Engineer: The target is DUF1579 domain-containing protein, from Psychroserpens, and the binder is a nanobody.
Target sequence: MKQHLTLIITLLIGCIALSQSTDTKWADYEDNNVGYAVKYPEHWVIKGAKRGFMCGKKEDFINAEWIIWISKPNNKERIDFIFNHDGLYEGYDMVEDTININGVEALRTTVTHKEKPDEFIQYIVIKTKRFWYQIENSGKKDENFETFYQSFRLLK
Starting nanobody sequence: QVQLQESGGGLVQAGGSLRLSCAKSGRTLISIAMGWFRQAPGKEREFVAAINLRSGYTNYADSVKGRFTILRDKGMNTAYLQMNSLEPEDTAVYYCAAGGETSSDPGDYFFWGQGTQVTVSS

Modelled complex:
């Protein structure tokens, strides 16, 4: 009788934990004009632009979560963004590292507010001869953002 | 959420001046440019001017160079369009837009305001 009650309690706790777990289903997006592909959460709304892509939970894009900006190589605004940090991140910790995304070297920058841990900025820069790609989280911290930028691949 | 709100439109006599404002509210975007486009009745939406809120880089349509000046505030939340020497041909609905870099192509902008009417009487 003790063993049966213990098993029931353990199963209830495990069932509650399992019932709260959900898998995110991912959809594909390709842009052959600028030569890349990504995956995004299936239930999210997307919008493409000539030099960009965004996705988010709301159709009106008021709360766009993740954005890809696409620039010509050596775009002056993009160079300024990448290399000029003066005064922009006071009160933040900034960490830069190099990562590999599907065989492509990328620069990842993580910016975290020293006193407000929910204030989180992360962006990844991929430079090719044809285009520069910047993948950024303009929303809140979300562990699925890594799945998003790791799904990035160059076409051809 | 990112929202754009235009203000400052209205009726003005030819040769006069107006200043449009576009305020961005909501989540901070770390790579942002703001642009102004305009649309007259029966015409396509056309580029007027754009500014990068971070770098201050600007771009102007040839038709407005020397007459219009695009400006930003220090808080990276507002762009202004100072319109001088207005002509009846400047009559249009003026739209604010936001994107990742200055561009004359409306297709490069993700966020749009509702527009403000500018009417220039002769």
């Amino acid at each position: 009788m003790k063993q049966h009650l213990t098993l029931i309690i353990t199963l209830l706790i495990g069932c509650i934990a399992l019932s709260q777990s959900t898998d995110t289903k991912w959809a594909d997006y390709e842009d052959n004009n600028v030569g890349y592909a990504v995956k995004y959460p299936e239930h999210w709304v997307i919008k493409g632009a000539k030099r960009g892509f965004m996705c988010g939970k709301k159709e009106d894009f008021i709360n766009a979560e993740w954005i890809i900006w696409i620039s010509k190589p050596n775009n002056k605004e993009r160079i300024d963004f990448i290399f000029n940090h003066d005064g922009l991140y006071e009160g933040y910790d900034m960490v830069e590292d190099t990562i590999n995304i599907n065989g492509v070297e990328a620069l990842r920058t993580t910016v975290t507010h020293k006193e407000k841990p929910d204030e989180f900025i992360q962006y990844i820069v991929i430079k090719t001869k044809r285009f520069w790609y910047q993948i950024e989280n303009s929303g809140k911290k979300d562990e699925n953002f890594e799945t998003f930028y790791q799904s990035f691949r160059l076409l051809k | 959420q990112v929202q754009l709100q235009e203000s400052g439109g209205g009726l003005v006599q030819a040769g006069g001046s107006l200043r449009l404002s576009c305020a961005k509210s909501g989540r901070t975007l770390i790579s942002i440019a703001m642009g102004w486009f305009r649309q007259a009745p029966g015409k396509e939406r056309e580029f007027v001017a754009a500014i990068n809120l971070r770098s201050g880089y600007t771009n102007y349509a040839d038709s407005v160079k020397g007459r219009f000046t695009i400006l930003r505030d220090k808080g990276m939340n507002t762009a202004y369009l100072q319109m001088n020497s207005l002509e009846p041909e400047d009559t249009a609905v003026y739209y604010c837009a936001a994107g990742g870099e200055t561009s004359s192509d409306p297709g490069d902008y993700f966020f749009w305001g509702q527009g403000t009417q500018v009417t220039v009487s002769s």
Nothing here has been measured at the bench: the structures and the effects on binding are all computed predictions. Residues are numbered sequentially along each chain. The starting design is the current lead. Does S31G, in CDR1, sacrifice binding strength?

Analyst: No, predicted strength is preserved, at about the level of the current lead, which stays unchanged. Ser31 of the binder only grazes the target's Trp69, and Gly31 makes no steady contact at all. Binder Asn52 also loses its packing against the target's Glu77. The likely reason for the small effect is that the serine side chain had little contact to lose.

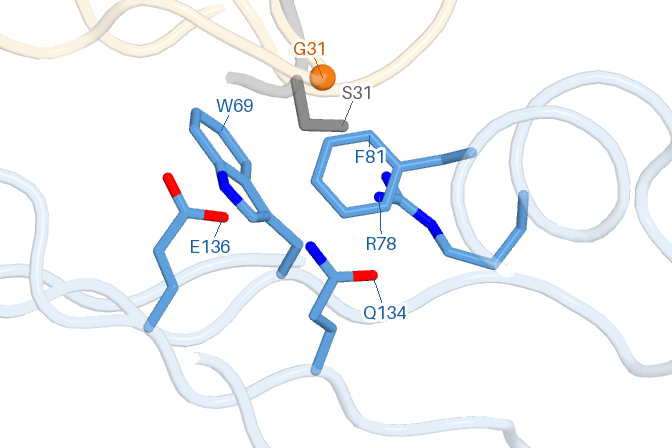
S31G in close-up, with the old side chain in gray, the new one in orange and the target's Trp69, Arg78, Phe81, Gln134 and Glu136 in blue. Only one of the repeated predictions is pictured each time, with dashes for its possible hydrogen bonds; only those that persist from model to model count as bonds in the text.

Engineer: Next, F111Y in CDR3, on the same lead. Could it boost the binder's affinity for the target?

Analyst: No, it is predicted to reduce binding, and by a large margin, so Phe111 stays. In the current lead, Phe111 packs against the target's Met54. In the mutant, the whole modelled pose shifts and Tyr111 rests on the target's Ile67 instead. Binder Gln1 loses Ile62, while Asn52 and Thr102 both lose packing on Glu77. One plausible factor is the hydroxyl that tyrosine adds, since a polar group suits a greasy methionine contact less well than a plain ring does.

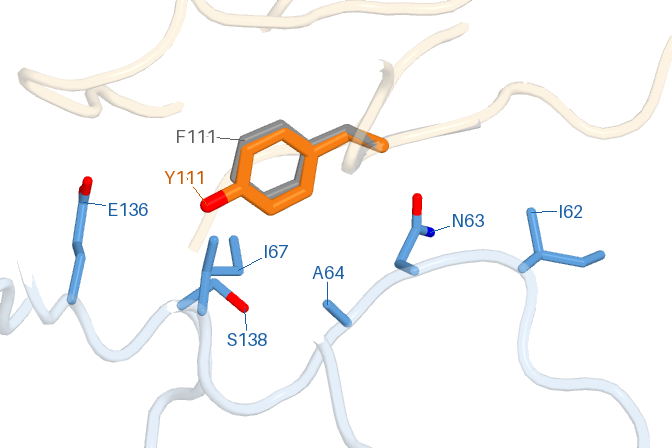
F111Y in close-up, with the old binder laid onto the new pose and the target's Ile62, Asn63, Ala64, Ile67, Glu136 and Ser138 shown.

Engineer: Now S55D, in CDR2. In which direction does it push binding?

Analyst: Downward, by prediction, and plainly so; the current lead keeps Ser55. That serine sits against the target's Asp80. Asp55 has no steady contact there, and the pose shifts. Binder Arg54 loses its side-chain hydrogen bond to the backbone of Phe81, and Gln1 and Asn52 lose packing on Ile62 and Glu77. Repulsion probably contributes, because the substitution points a negative charge at a site that already holds a target aspartate.

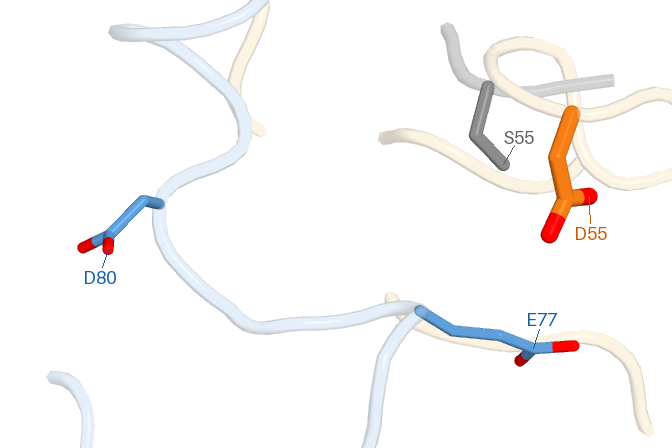
S55D in close-up, with the target's Glu77 and Asp80.

Engineer: Back to CDR1 with L29P. Does this substitution sacrifice binding strength?

Analyst: No, predicted strength improves, and L29P is carried forward as the new current lead. Leu29 makes only slight contact with the target's Ser138. Pro29 packs on Ile67 and Trp69, two nonpolar target residues. Next to it, the backbone of binder Arg27 gains a hydrogen bond to the target's Asn63, and Arg27 also packs on that residue. Both leucine and proline are nonpolar, so the gain seems to come from where the side chain rests, not from a change in polarity.

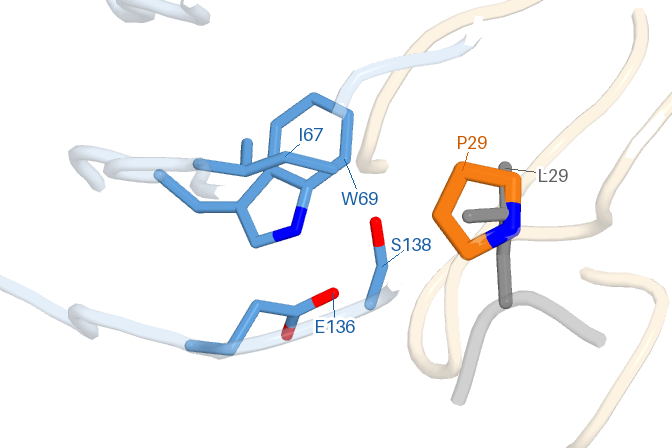
L29P in close-up, with the target's Ile67, Trp69, Glu136 and Ser138.

Engineer: With Pro29 in place, could P29F boost affinity further?

Analyst: No, it is predicted to reduce binding, and the lead keeps Pro29. Phe29 still packs on the target's Ile67 but gives up Trp69. Binder Arg27 also ends up near the target's Lys140, positive beside positive. The larger aromatic ring is probably harder to fit here than the compact proline, and the new closeness of like charges would not help.

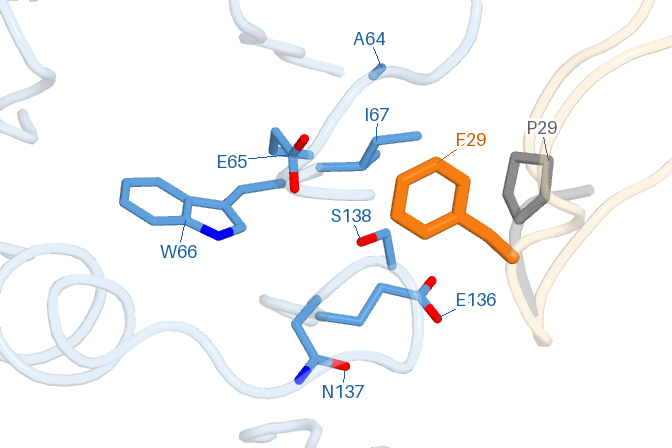
P29F in close-up, with the target's Ala64, Glu65, Trp66, Ile67, Glu136, Asn137 and Ser138.

Engineer: Staying with the Pro29 lead, take N52R in CDR2. In which direction does it push binding?

Analyst: Upward, by prediction, so N52R joins L29P in the new current lead. Asn52 hydrogen-bonds to the target's Glu77 and packs against it. Arg52 keeps the packing, loses that hydrogen bond and forms a salt bridge with Asp86. It also sits near the target's Arg78, an unfavorable pairing of like charges. Elsewhere there are gains and losses: Arg27 gains a backbone-to-backbone hydrogen bond with Ile62, while the backbone of Phe110 loses one to Lys47. The best inference is that a long, positive side chain suits the acidic pair Glu77 and Asp86.

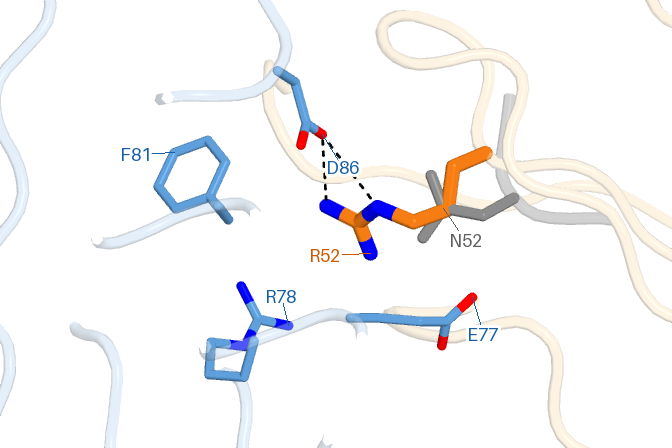
N52R in close-up, with the target's Glu77, Arg78, Phe81 and Asp86.

Engineer: On this lead with Pro29 and Arg52, does G107E in CDR3 sacrifice binding strength?

Analyst: Yes, some strength is predicted to be sacrificed, and Gly107 stays. Gly107 shares a backbone-to-backbone hydrogen bond with the target's Lys50. Glu107 packs on Lys50, but that hydrogen bond is gone. Binder Glu101 loses its salt bridge with Arg51, and Pro29 no longer packs on Trp69. A negative charge beside a lysine looks attractive on paper, yet here it apparently doesn't repay what the bulkier residue disrupts.

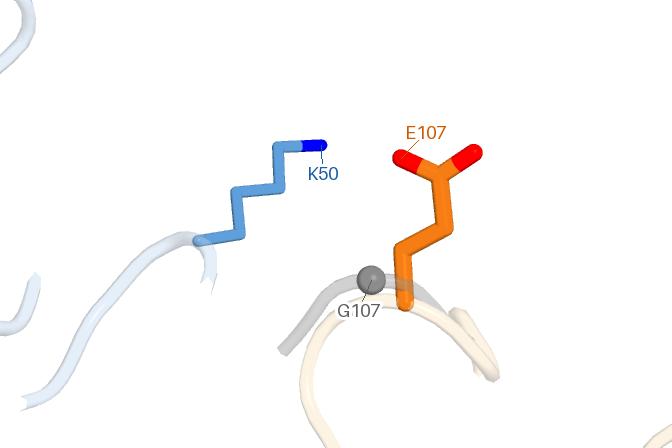
G107E in close-up, with the target's Lys50.

Engineer: Next door, could D108W boost affinity for the target?

Analyst: No, it is predicted to reduce binding severely, and the lead keeps Asp108. In the lead, Asp108 forms a salt bridge with the target's Arg51. With Trp108, the model finds no binding pose it can trust, so there are no new contacts to interpret. What can be said is that tryptophan is neutral and cannot replace the lost salt bridge; its bulk may matter too.

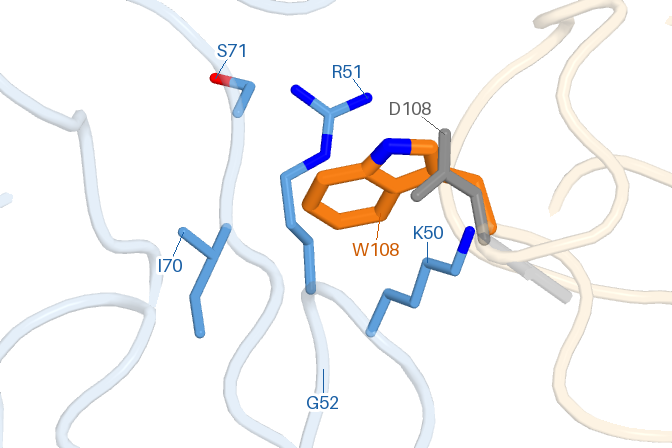
D108W in close-up, with the variant laid onto the earlier design's pose and the target's Lys50, Arg51, Gly52, Ile70 and Ser71 shown.

Engineer: Then G26A, at the start of CDR1. In which direction does it push binding?

Analyst: Downward, by prediction; Gly26 is kept. Gly26 makes only glancing contact with the target's Ile62 and Asn63, whereas Ala26 packs on Ile62. That local gain comes with losses nearby: Arg27 no longer has its backbone-to-backbone hydrogen bond with Ile62, and Pro29 lets go of Trp69. Glu101 also loses its salt bridge with Arg51. Even one added methyl group may crowd this close stretch of CDR1.

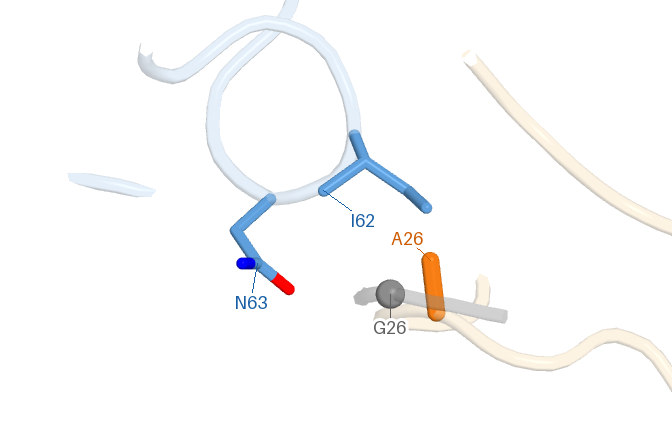
G26A in close-up, with the target's Ile62 and Asn63.

Engineer: Back to CDR3, does D105G sacrifice binding strength?

Analyst: Yes, a great deal of strength is predicted to be sacrificed, so Asp105 remains. In the lead it forms a salt bridge with the target's Lys50. Gly105 has no side chain to offer, and the model no longer settles on a reliable pose. Losing the negative charge opposite a lysine is the likeliest cause, though glycine's extra flexibility could also play a part.

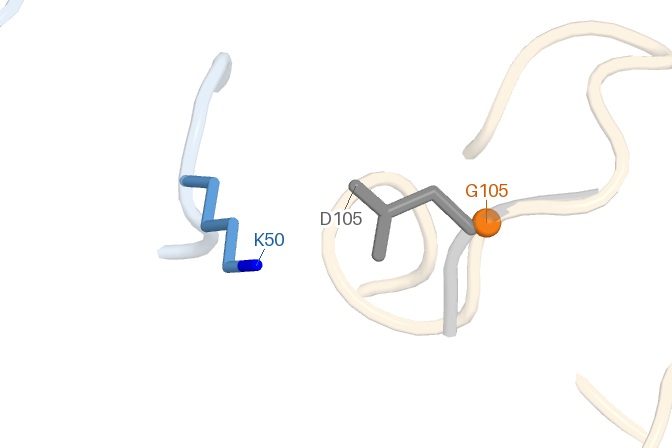
D105G in close-up, with the variant laid onto the earlier design's pose and the target's Lys50 shown.

Engineer: P29F comes up again, this time with Arg52 present. Could it boost affinity in this setting?

Analyst: No, it is predicted to reduce binding, now by a large margin, and Pro29 stays. Pro29 packs on the target's Ile67 and Trp69. For this mutant there is no dependable modelled pose, so the contacts can't show why the drop is larger than before Arg52 was added. The result does agree with the earlier one in direction: phenylalanine is disfavored at this position in both settings.

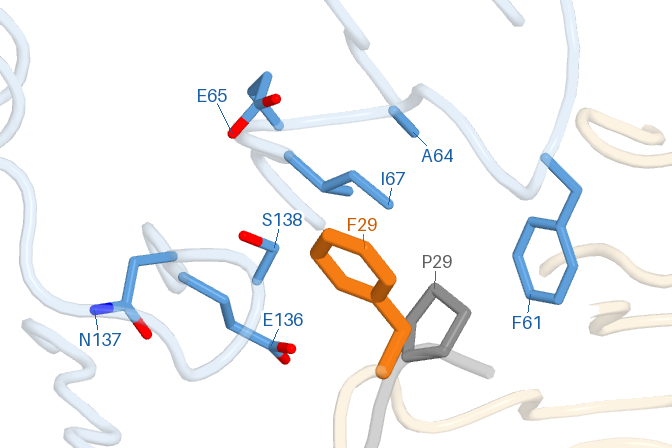
P29F in close-up, alongside Arg52, with the target's Phe61, Ala64, Glu65, Ile67, Glu136, Asn137 and Ser138.

Engineer: Position 108 again, with a small polar residue: D108S. In which direction does it push binding?

Analyst: Downward, by prediction, though less steeply than D108W; the lead keeps Asp108. Ser108 only brushes the target's Lys50 and Arg51, and the salt bridge with Arg51 is lost. Arg52 gains a salt bridge with Glu77 and Ser31 a hydrogen bond to Gln134, but the ranking still falls. Serine is small and polar but uncharged, which points to the negative charge as the feature that matters.

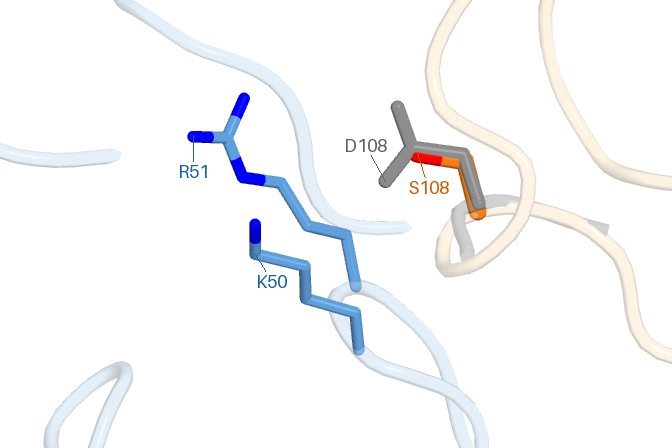
D108S in close-up, with the target's Lys50 and Arg51.

Engineer: Does G100S, also in CDR3, sacrifice binding strength?

Analyst: No, predicted strength is preserved, roughly level with the lead, which is left as it was. Gly100 contributes a backbone hydrogen bond to the target's Arg78. Ser100 loses that and packs on Trp69 instead. Arg52 gains a salt bridge with Glu77, while Pro29 and Phe110 both lose their packing on Trp69. These gains and losses may roughly cancel.

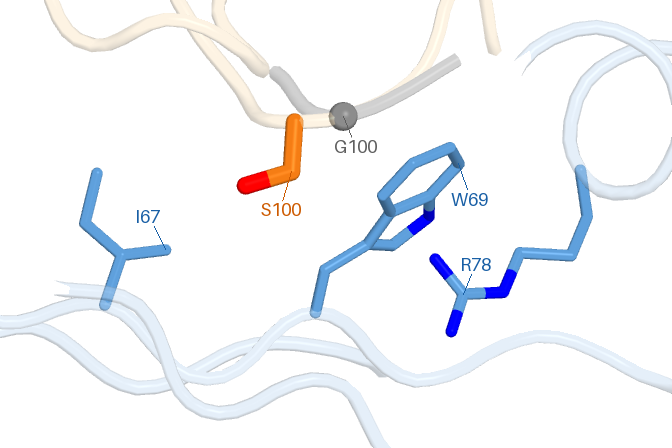
G100S in close-up, with the target's Ile67, Trp69 and Arg78.

Engineer: And a larger side chain at the same position: could G100M boost affinity?

Analyst: No, it is predicted to reduce binding, so Gly100 remains. Met100 also packs on the target's Trp69 in place of the backbone hydrogen bond to Arg78. Arg27 gains a salt bridge with Glu65, but Pro29 loses Trp69, Arg54 loses Asp86 and Glu101 loses its salt bridge with Arg51. As serine holds level here and methionine doesn't, size is a reasonable suspect.

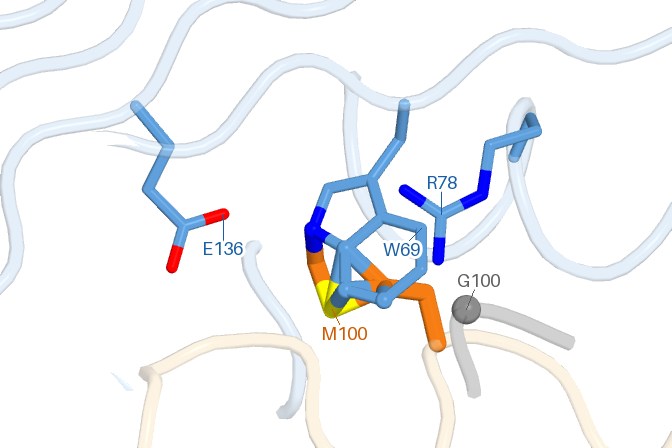
G100M in close-up, with the target's Trp69, Arg78 and Glu136.

Engineer: F110I, then, in the same loop. In which direction does it push binding?

Analyst: Nowhere much; it is predicted to stay about level, and the lead keeps Phe110. Phe110 packs on the target's Ala49, Gly52, Phe53, Met54 and Trp69. Ile110 holds most of that patch, giving up Ala49 but adding Lys47 through packing and a backbone hydrogen bond. Both residues are bulky and nonpolar, which probably explains why either will do.

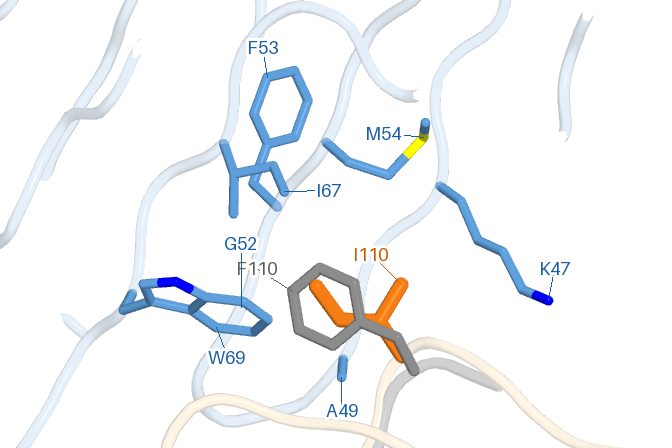
F110I in close-up, with the target's Lys47, Ala49, Gly52, Phe53, Met54, Ile67 and Trp69.

Engineer: Position 105 again, now with D105N. Does it sacrifice binding strength?

Analyst: Yes, heavily, by prediction, and Asp105 stays. Asn105 is close to aspartate in size but neutral, and it barely reaches the target's Lys50, with no salt bridge. Glu101 and Asp108 also lose their salt bridges with Arg51. Because the shape changes so little, the missing charge is the natural suspect.

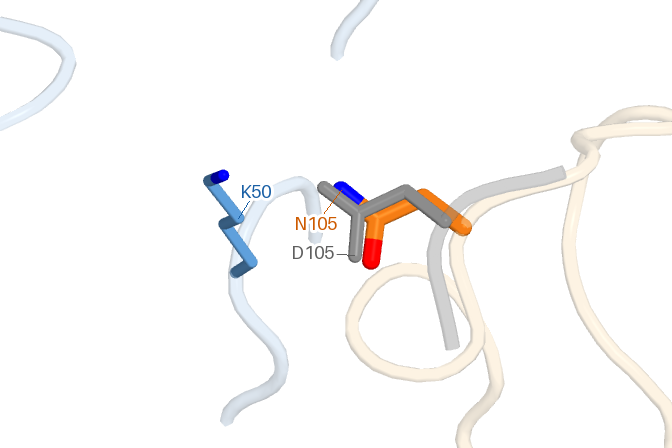
D105N in close-up, with the target's Lys50.

Engineer: So which design finishes as the overall best?

Analyst: The lead carrying L29P + N52R, predicted to bind far better than the starting design.
Final nanobody sequence: QVQLQESGGGLVQAGGSLRLSCAKSGRTPISIAMGWFRQAPGKEREFVAAIRLRSGYTNYADSVKGRFTILRDKGMNTAYLQMNSLEPEDTAVYYCAAGGETSSDPGDYFFWGQGTQVTVSS

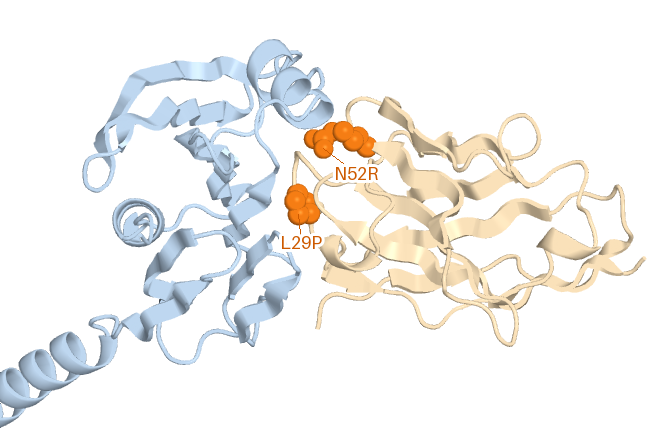
The whole final complex, with the target in pale blue, the binder in pale orange and the side chains that differ from the start as orange spheres.

Engineer: What does this target want from a binder?

Analyst: The predictions favor matching its charges first. Lys50 and Arg51 call for acidic residues: Asp105 and Asp108 fill that role, and every neutral replacement tried at either position ranks lower. Glu77 and Asp86 favor a long, positive residue at 52, while an added negative charge at 55, near Asp80, is best avoided.

The nonpolar surface wants compact or greasy partners. Proline at 29 suits Ile67 and Trp69 better than leucine or phenylalanine. Position 110 accepts phenylalanine or isoleucine over the patch around Phe53 and Met54, but 111 favors phenylalanine over tyrosine.

Some positions favor staying small. Glycine is preferred at 26 over alanine and at 107 over glutamate; position 100 tolerates serine but not methionine. Position 31 matters little, at least for serine against glycine in the starting design. The charge lessons at 105 and 108 rest on two substitutions each; those at 52, 55, 107 and 111 rest on one, so they deserve more caution.